Student: The target is the toxin CcdB, with this sequence: MTQATIHRLHGGGELVCRIQTDLGIETPYILCAPILPRSDWGALVPKLHIPFHLDDRPHVILMSQMVALPAAQIGPAIGDASACRDDIVAAVDLLVSGF

The starting binder is an antibody Fv: VH: EVQLVESGGGLVQPGGSLRLSCAASGFKFSRYYMNWVRQAPGKGLEWVGEILKEYSGYTTHYAESVKGRFTISRDDSKNSLYLQMNSLKTEDTAVYYCARLDRSLFSFNYDPNGSDPWGQGTTVTVSS VL: DIVMTQTPLSLSVTPGQPASISCKSSQSVINPLFKNMLNWVLQKPGQSPQRLIYEATKRFSGVPDRFSGSGSGTDFTLKISRVEAEDVGVYYCMQTFELPTFGQGTKLEIK

Predicted structure:
């Protein structure tokens, strides 16, 4: 199961967290959350902006900015945020249901 | 004040080399893609290349006309952008501008178009 | 590379009259976030270039509202509602959807 894998997009090399579960089939668009270095982001919105470390450097997963991106634009996995899985699921629940 | 200042232009013979510098001030240089754009005498603007930011792995891209001969680098600790030009041709004669043309997909907490800095240009003349 | 084609290449305008410049791209410049990555650049005589318009329609700070951009996908237009003497120069369209490329330029002169 490869949920919460971290990828660079082709072209500009932007970091994303794959939110969409890998069910053994590829969809044309993949639900992702942007990742930014913590130093490039301002105040965190609790539960929607998830701090974590990538290669021992602080980063943030922006669940409030989730976006479906073309699958062909997503590069190979370069890491994972599996330690954040519960926080990611909780953010989806909050966004979808208000809880 | 947001500012870009080029230097290092001059006269050079075909086959020679030259290194241009661009000093940035007044913005968080490390947050942006940076670009070189040139203009041959009496001609239009031509994009030369870009260097992405650390977040994007410092990847460089070049126009086909300069690929393999020109190298873009940056030093974020010095707020400086560089263009190393090798195997120069007479067709490379131009005014060279550094510019901030940031095409980042994700710019949620900064405005890549909040200003439009261009340098004053530095002239490179390649002739015998 | 995305080829940017401008028309006309030269334009002579009486002060106070409108001007219009067309730009066509060889492929769509709409990015995955649905932004048209099309810019209009002015180079006044003896000066460095400056962008007037980004994302096809948005003016940079300090650009007069007589400049307006429109269009989407592959077809774009820059309009100047009332041309002034300070508007003389060469206008370029430039896409930033991928590796940036410029149009040929449109020289605007005052009659």
């Amino acid at each position: 199961m490869t949920q919460a894998t971290i990828h660079r997009l082709h072209g500009g090399g932007e970091l994303v967290c794959r939110i969409q579960t890998d069910l053994g089939i590829e969809t044309p668009y993949i639900l992702c959350a942007p990742i930014l270095p913590r130093s490039d982001w301002g105040a965190l919105v609790p539960k929607l902006h998830i701090p974590f470390h990538l290669d021992d450097r602080p980063h943030v997963i922006l669940m409030s900015q989730m976006v479906a991106l073309p699958a062909a634009q997503i590069g190979p996995a370069i890491g994972d945020a599996s330690a954040c899985r519960d926080d990611i699921v909780a953010a989806v629940d909050l966004l979808v249901s208000g809880f | 004040e947001v500012q870009l200042v080029e230097s290092g232009g001059g006269l050079v013979q075909p086959g020679g080399s030259l290194r241009l510098s661009c000093a940035a001030s007044g913005f968080k240089f490390s947050r942006y893609y940076m670009n070189w754009v040139r203009q041959a005498p009496g001609k239009g603007l031509e994009w030369v290349g870009e260097i992405l930011k650390e977040y994007s792995g410092y990847t460089t891209h070049y126009a086909e006309s300069v690929k393999g001969r020109f190298t873009i680098s940056r030093d974020d600790s010095k707020n400086s952008l560089y263009l190393q030009m090798n195997s120069l041709k007479t067709e490379d004669t131009a005014v060279y501008y550094c510019a901030r043309l940031d095409r980042s997909l994700f710019s949620f907490n900064y405005d890549p178009n909040g200003s439009d800095p261009w340098g004053q240009g530095t002239t490179v003349t390649v002739s015998s | 590379d995305i080829v940017m084609t401008q028309t006309p290449l030269s334009l002579s305008v009486t002060p106070g009259q409108p001007a219009s410049i067309s730009c066509k791209s060889s492929q769509s410049v709409i990015n995955p976030l649905f932004k048209n990555m099309l810019n209009w650049v002015l180079q006044k005589p003896g000066q460095s270039p400056q962008r007037l318009i980004y994302e096809a329609t948005k003016r940079f700070s300090g650009v007069p509202d007589r400049f307006s951009g429109s269009g989407s996908g592959t077809d774009f237009t820059l309009k100047i509602s009332r041309v002034e003497a300070e508007d003389v120069g060469v206008y370029y369209c430039m896409q930033t959807f991928e590796l940036p490329t410029f149009g040929q330029g449109t020289k605007l002169e005052i009659k």

Where do they meet?

Tutor: Every structure and binding effect here is computed, not measured. Numbering runs sequentially along each chain, without an antibody scheme.

The site is mostly strands and loops. Heavy-chain Y55, in CDR-H2, lies against target E14, L15, I35, L36 and P37. In CDR-H3, heavy-chain F106 and F108 cover a largely hydrophobic patch including target V16, P34, W41 and L62. Heavy-chain R31 and E54 form salt bridges with target D40 and R57, respectively, while light-chain P32 and L33 touch target P70 and V67.

Student: Is heavy-chain Y55D with F108L a favourable change?

Tutor: No, it is predicted to be highly unfavourable. The swaps remove the tyrosine that hydrogen-bonds to the backbone of target L15 and I35, and the ring resting on target P34, W41, L62 and Q65. The variant has no reliable bound position. Losing so much aromatic surface is a plausible cause, but the two effects can't be separated.

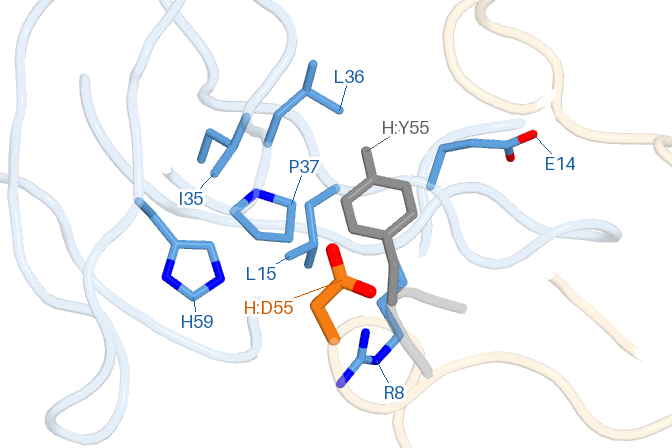
Heavy-chain Y55D, old side chain gray and new orange, with target residues including L15, I35 and P37 in blue. Only one of the repeated predictions is pictured each time, with dashes for its possible hydrogen bonds; some don't hold up in repeat predictions, and the text doesn't count them.

Student: Any binding penalty from heavy-chain K28Q with S56Y?

Tutor: Yes, a large predicted penalty. Heavy-chain K28 has no lasting contact, whereas S56 hydrogen-bonds to the backbone of target G12 and sits against G13. Tyrosine may be too bulky so close to that loop, though the variant can't be placed with confidence and neither swap is isolated.

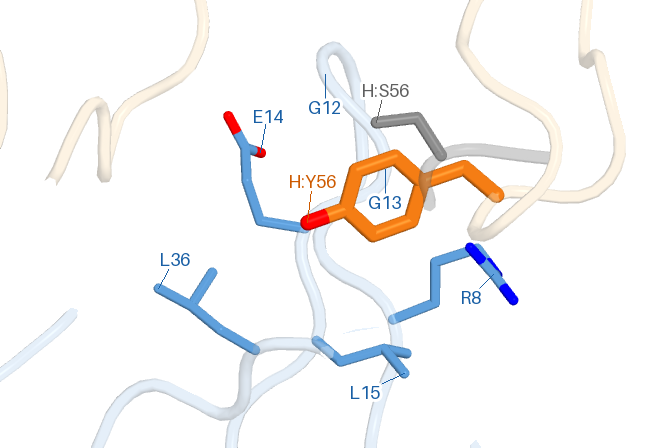
Heavy-chain S56Y with target R8, G12 and G13.

Student: Does heavy-chain L52I make a better or a worse binder?

Tutor: A far worse one, by prediction. Leucine rests on target G12, while isoleucine only grazes G12 and G13. Light-chain P32 gains contact with target L69, but heavy-chain Y55 loses its packing against target E14 and I35 and its hydrogen bond to L15. Branching nearer the backbone seems to disturb how CDR-H2 sits.

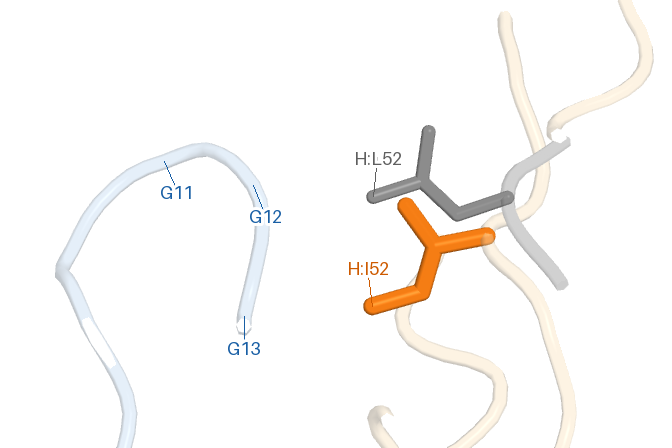
Heavy-chain L52I beside target G11, G12 and G13.

Student: Is binding impaired by heavy-chain L105K?

Tutor: Yes, predicted binding is severely impaired. Leucine lies against target E14 and hydrogen-bonds to it through its own backbone. Lysine might look a natural partner for glutamate, yet no dependable complex emerges. The position may need leucine's nonpolar shape more than an opposite charge.

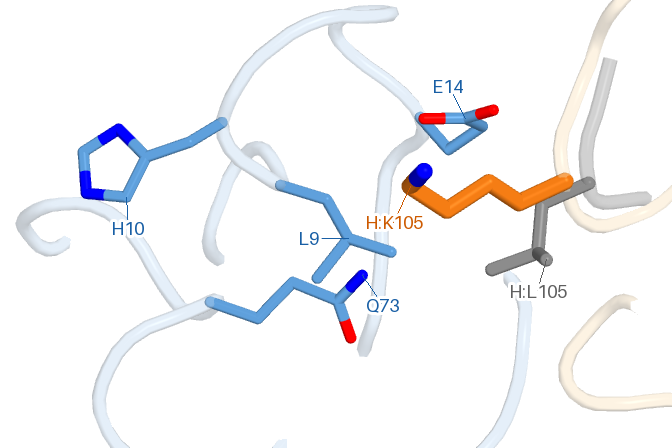
Heavy-chain L105K with target L9, H10, E14 and Q73.

Student: If the heavy-chain R31K variant were built, would it beat the starting design?

Tutor: Most likely, yes: it is predicted to bind better, and becomes the baseline. Lysine keeps arginine's salt bridge to target D40, packs against that residue and adds a hydrogen bond to target S39. The slimmer cation apparently fits this helical spot more closely.

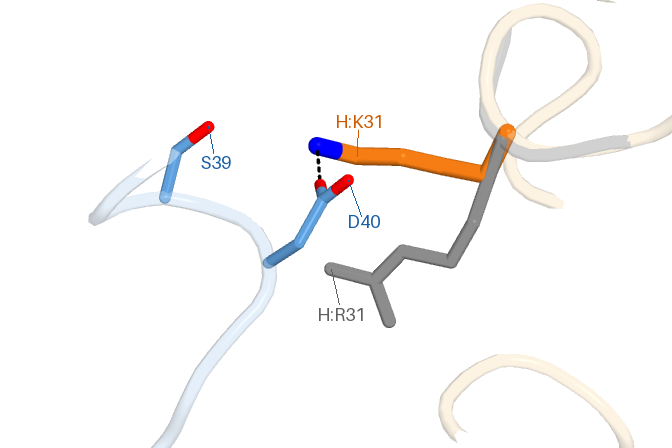
Heavy-chain R31K beside target S39 and D40.

Student: Is heavy-chain S104N with light-chain P32I favourable?

Tutor: No, the prediction is unfavourable. Heavy-chain residue 104 only brushes target E14 either way, and the light-chain isoleucine adds target Q73 to proline's contacts with L69 and P70. Other contacts appear, including a salt bridge from heavy-chain K53 to target D40. However, heavy-chain K31 loses its own bridge, and heavy-chain S56 leaves target G13. Extra contacts need not add up to a better fit.

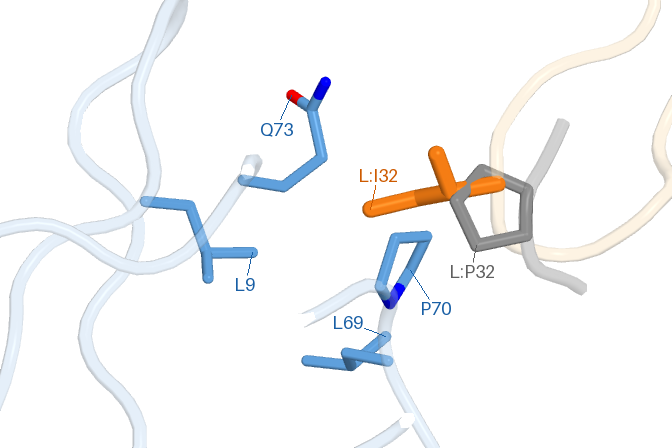
Light-chain P32I with target L69, P70 and Q73.

Student: Any penalty from heavy-chain G57W with light-chain L33W?

Tutor: Yes, a steep computed penalty. Heavy-chain W57 leans on target R8, which glycine hardly reaches, and light-chain W33 touches target V67 as leucine does. These contacts don't explain the drop.

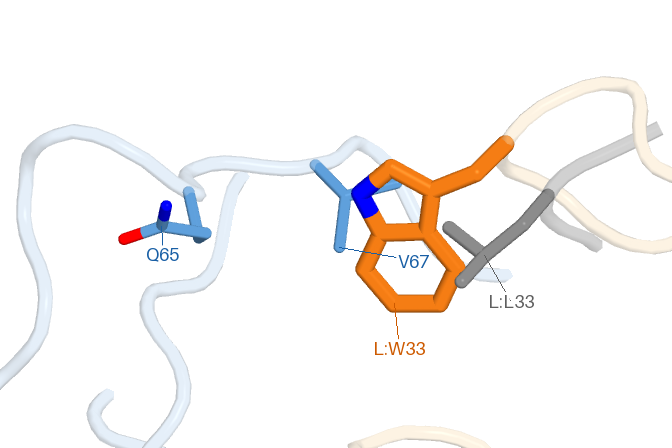
Light-chain L33W beside target Q65 and V67.

Student: Do heavy-chain K53S and Y55S together give a better or a worse binder?

Tutor: A much worse binder is predicted. Heavy-chain residue 53 has no stable contact before or after. Heavy-chain S55 retains the backbone hydrogen bond to target R8 and contact with P37, but gives up tyrosine's interactions with target E14, L15, I35 and L36. The salt bridge from heavy-chain K31 to target D40 also goes.

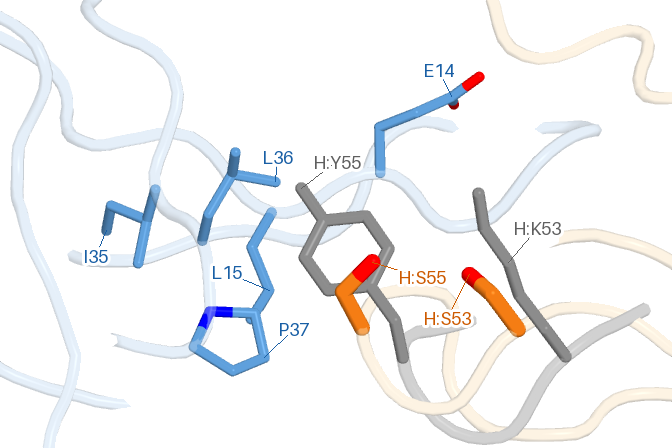
Heavy-chain Y55S and K53S with target L15, I35 and P37.

Student: Does heavy-chain L52V impair binding?

Tutor: Yes, greatly, in the prediction. Valine scarcely reaches target G12, and heavy-chain Y55 again loses contact with target E14. Gains elsewhere, such as heavy-chain Y33 against target G12, don't compensate. Valine and isoleucine both branch at the beta carbon, which suggests that leucine's shape matters beyond its hydrophobicity.

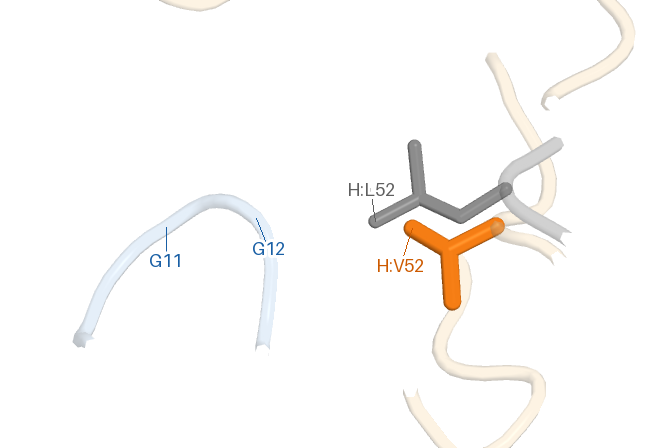
Heavy-chain L52V beside target G11 and G12.

Student: Would a variant with heavy-chain L101F and N109P beat the baseline?

Tutor: Probably not; it is expected to fall far short. Neither position holds a steady target contact in the baseline or the variant. Some contacts appear elsewhere, while heavy-chain F108 loses target Q65. A larger ring or proline's constrained backbone could reshape CDR-H3, but the contacts leave the cause open.

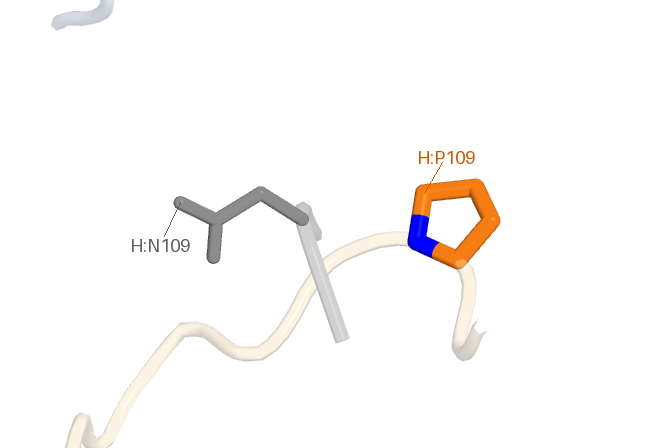
Heavy-chain N109P, with the old binder superimposed on the new pose and no target residue near enough to draw.

Student: Is heavy-chain Y55S favourable by itself?

Tutor: No, it is computed to be unfavourable. Again only the contacts with target R8 and P37 survive at this position, and heavy-chain K31 loses its salt bridge. Serine has a hydroxyl, but presumably can't carry it to the backbone of target L15 and I35. The loss is smaller than with heavy-chain K53S included, hinting that this lysine contributes even without a steady contact.

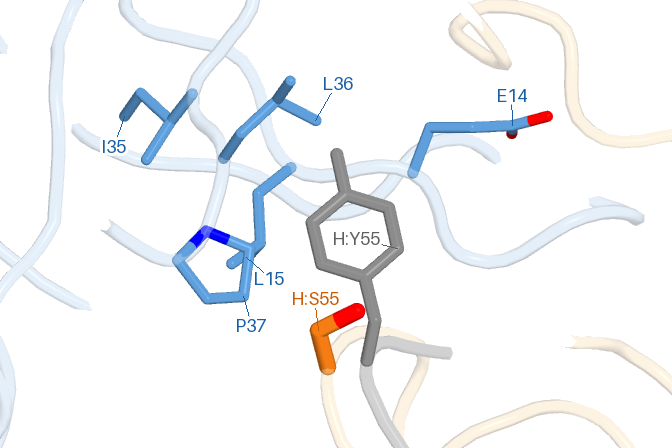
Heavy-chain Y55S with target E14, L15, I35, L36 and P37.

Student: Any penalty from heavy-chain G57R with light-chain I30L?

Tutor: None; it's a predicted bonus, and both swaps join the baseline. The new arginine lies against target R8, which glycine only skims, although this brings two positive charges close. Light-chain residue 30 makes no lasting contact either way, and heavy-chain S56 loses its packing against target G13. Arginines can stack their flat ends despite their charge, which might help, but neither swap can take the credit alone.

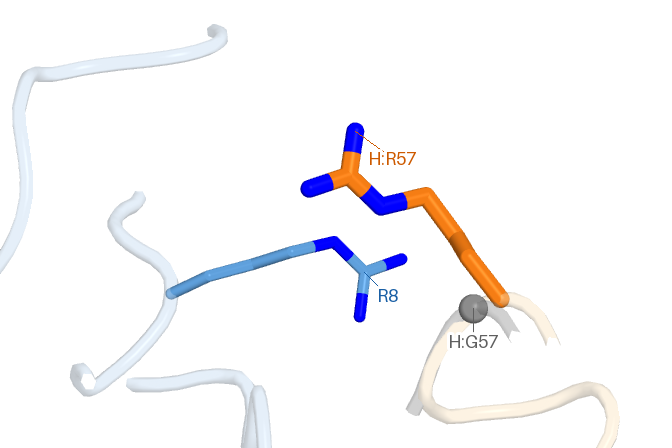
Heavy-chain G57R beside target R8.

Student: Better or worse with heavy-chain F106V and F108V?

Tutor: Far worse, as modelled. Heavy-chain F106 covers target E14, V16 and P34, and heavy-chain F108 covers target P34, W41, L62 and Q65. With valines, no convincing bound arrangement emerges. They remain hydrophobic, but are probably too short to span this patch.

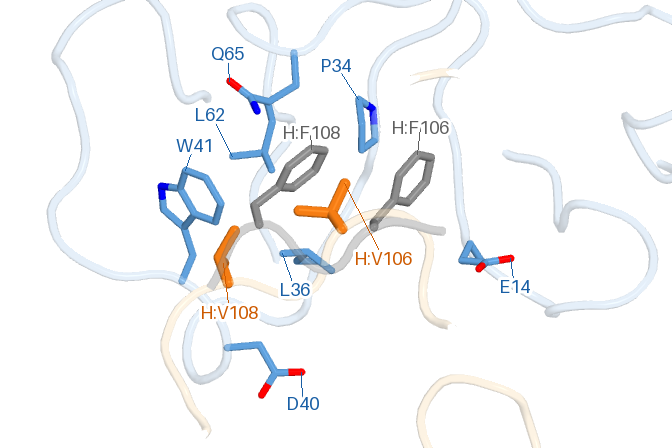
Heavy-chain F106V and F108V with target E14, P34, W41 and L62.

Student: Is binding impaired by heavy-chain K31V with Y55W?

Tutor: Yes, predicted binding falls sharply. Valine can't form lysine's salt bridge and hardly meets target D40. Tryptophan covers much the same surface as tyrosine, but lacks the hydrogen bonds to the backbone of target L15 and I35. Either loss of polar contact could matter.

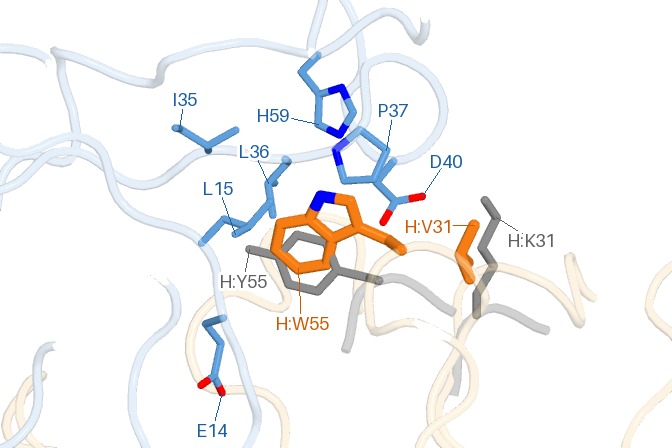
Heavy-chain Y55W and K31V with target L15, I35 and D40.

Student: If built, would heavy-chain F108E outdo the baseline?

Tutor: Probably not; the prediction puts it far behind. Glutamate keeps contact with target W41 but loses P34, L62 and Q65. Placing a charge on this mostly nonpolar surface likely means shedding water with little in return.

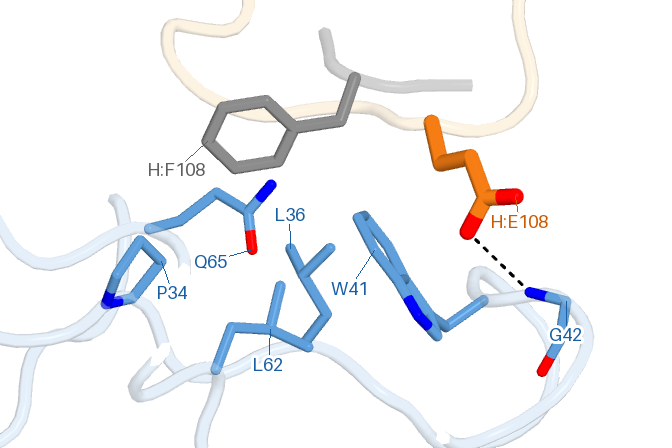
Heavy-chain F108E with target P34, W41, L62 and Q65.

Student: Is heavy-chain Y55W alone a favourable change?

Tutor: No, it is predicted to be strongly unfavourable even with heavy-chain K31 intact. Tryptophan adds packing against target I35 and a hydrogen bond to target H59. Yet the bonds to the backbone of target L15 and I35 vanish, as does the one from heavy-chain S56 to target G12. The site seems to need tyrosine's particular placement of ring and hydroxyl.

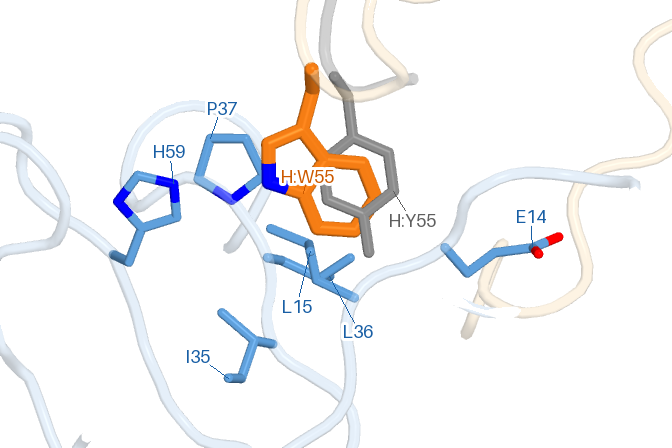
Heavy-chain Y55W with target L15, I35 and H59.

Student: Any penalty from heavy-chain Y33G with K53R?

Tutor: None; predicted binding improves, and this variant becomes the baseline. Glycine gives up tyrosine's hydrogen bond to the backbone of target G12, while arginine makes a salt bridge to target D40 where lysine has no steady contact. Heavy-chain K31 gains a hydrogen bond to the backbone of target S39, and heavy-chain R57 gains a salt bridge to target D55. The new charge pairs may outweigh the lost bond, though each swap's share is unknown.

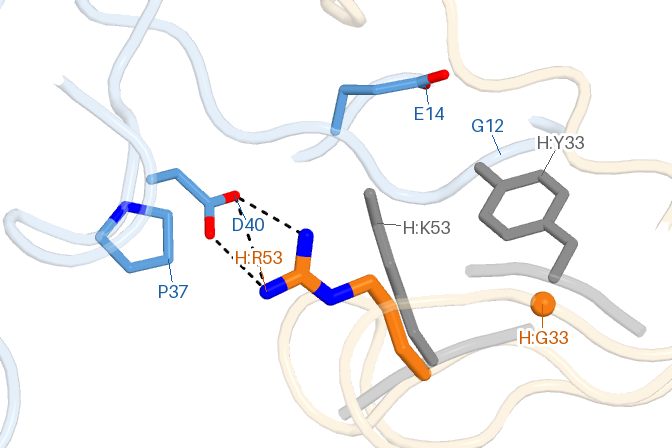
Heavy-chain K53R and Y33G with target G12, E14, P37 and D40.

Student: Does heavy-chain F106M make a better or a worse binder?

Tutor: A far worse one, according to the prediction. Methionine still touches target V16 and P34 but loses E14. Heavy-chain L105 also stops packing against target E14, and light-chain P32 against target L69. A rigid ring may support its neighbours in a way that a flexible chain can't.

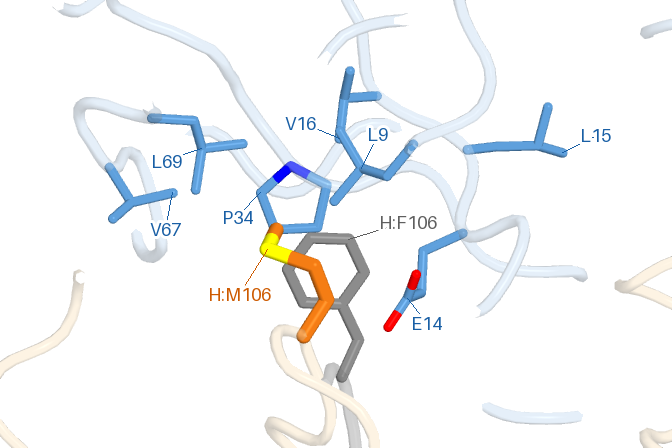
Heavy-chain F106M with target E14, V16, P34 and L69.

Student: Which design comes out best overall?

Tutor: The one carrying heavy-chain R31K, Y33G, K53R and G57R with light-chain I30L. It is predicted to bind far better than the start, with a confidently modelled interface. Its sequence is: VH: EVQLVESGGGLVQPGGSLRLSCAASGFKFSKYGMNWVRQAPGKGLEWVGEILREYSRYTTHYAESVKGRFTISRDDSKNSLYLQMNSLKTEDTAVYYCARLDRSLFSFNYDPNGSDPWGQGTTVTVSS VL: DIVMTQTPLSLSVTPGQPASISCKSSQSVLNPLFKNMLNWVLQKPGQSPQRLIYEATKRFSGVPDRFSGSGSGTDFTLKISRVEAEDVGVYYCMQTFELPTFGQGTKLEIK

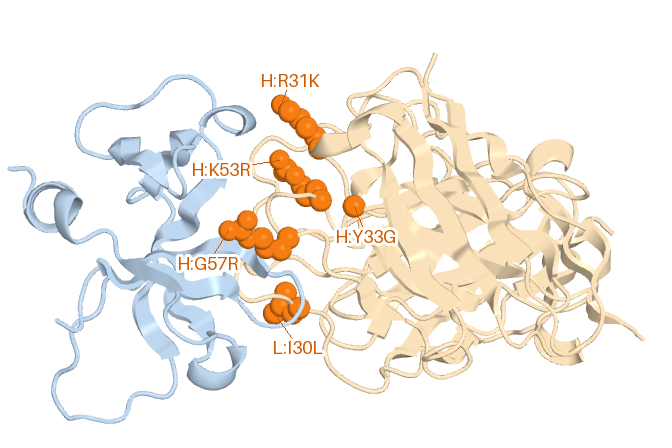
The whole final complex, target pale blue and binder pale orange, with side chains that differ from the start as orange spheres.

Student: So what does this target want from a binder?

Tutor: The predictions favour keeping the heavy-chain core: tyrosine at 55 to pack on the strands and hydrogen-bond to their backbone, phenylalanines at 106 and 108 over the hydrophobic patch, and leucines at 52 and 105. A small residue such as heavy-chain S56 also seems to suit the target's glycine loop, though that evidence comes from paired swaps.

Around that core, they favour positive side chains: lysine at heavy-chain 31 near target S39, and arginines at heavy-chain 53 and 57 facing target D40 and D55, respectively. Both arginines arrive with a second swap, so their individual value is less certain. Heavy-chain E54 keeps its salt bridge with target R57 but is never varied.

On the heavy chain, the predictions argue against beta branching at 52, lysine at 105, glutamate at 108, and replacing the core aromatics with smaller, more flexible or merely larger side chains.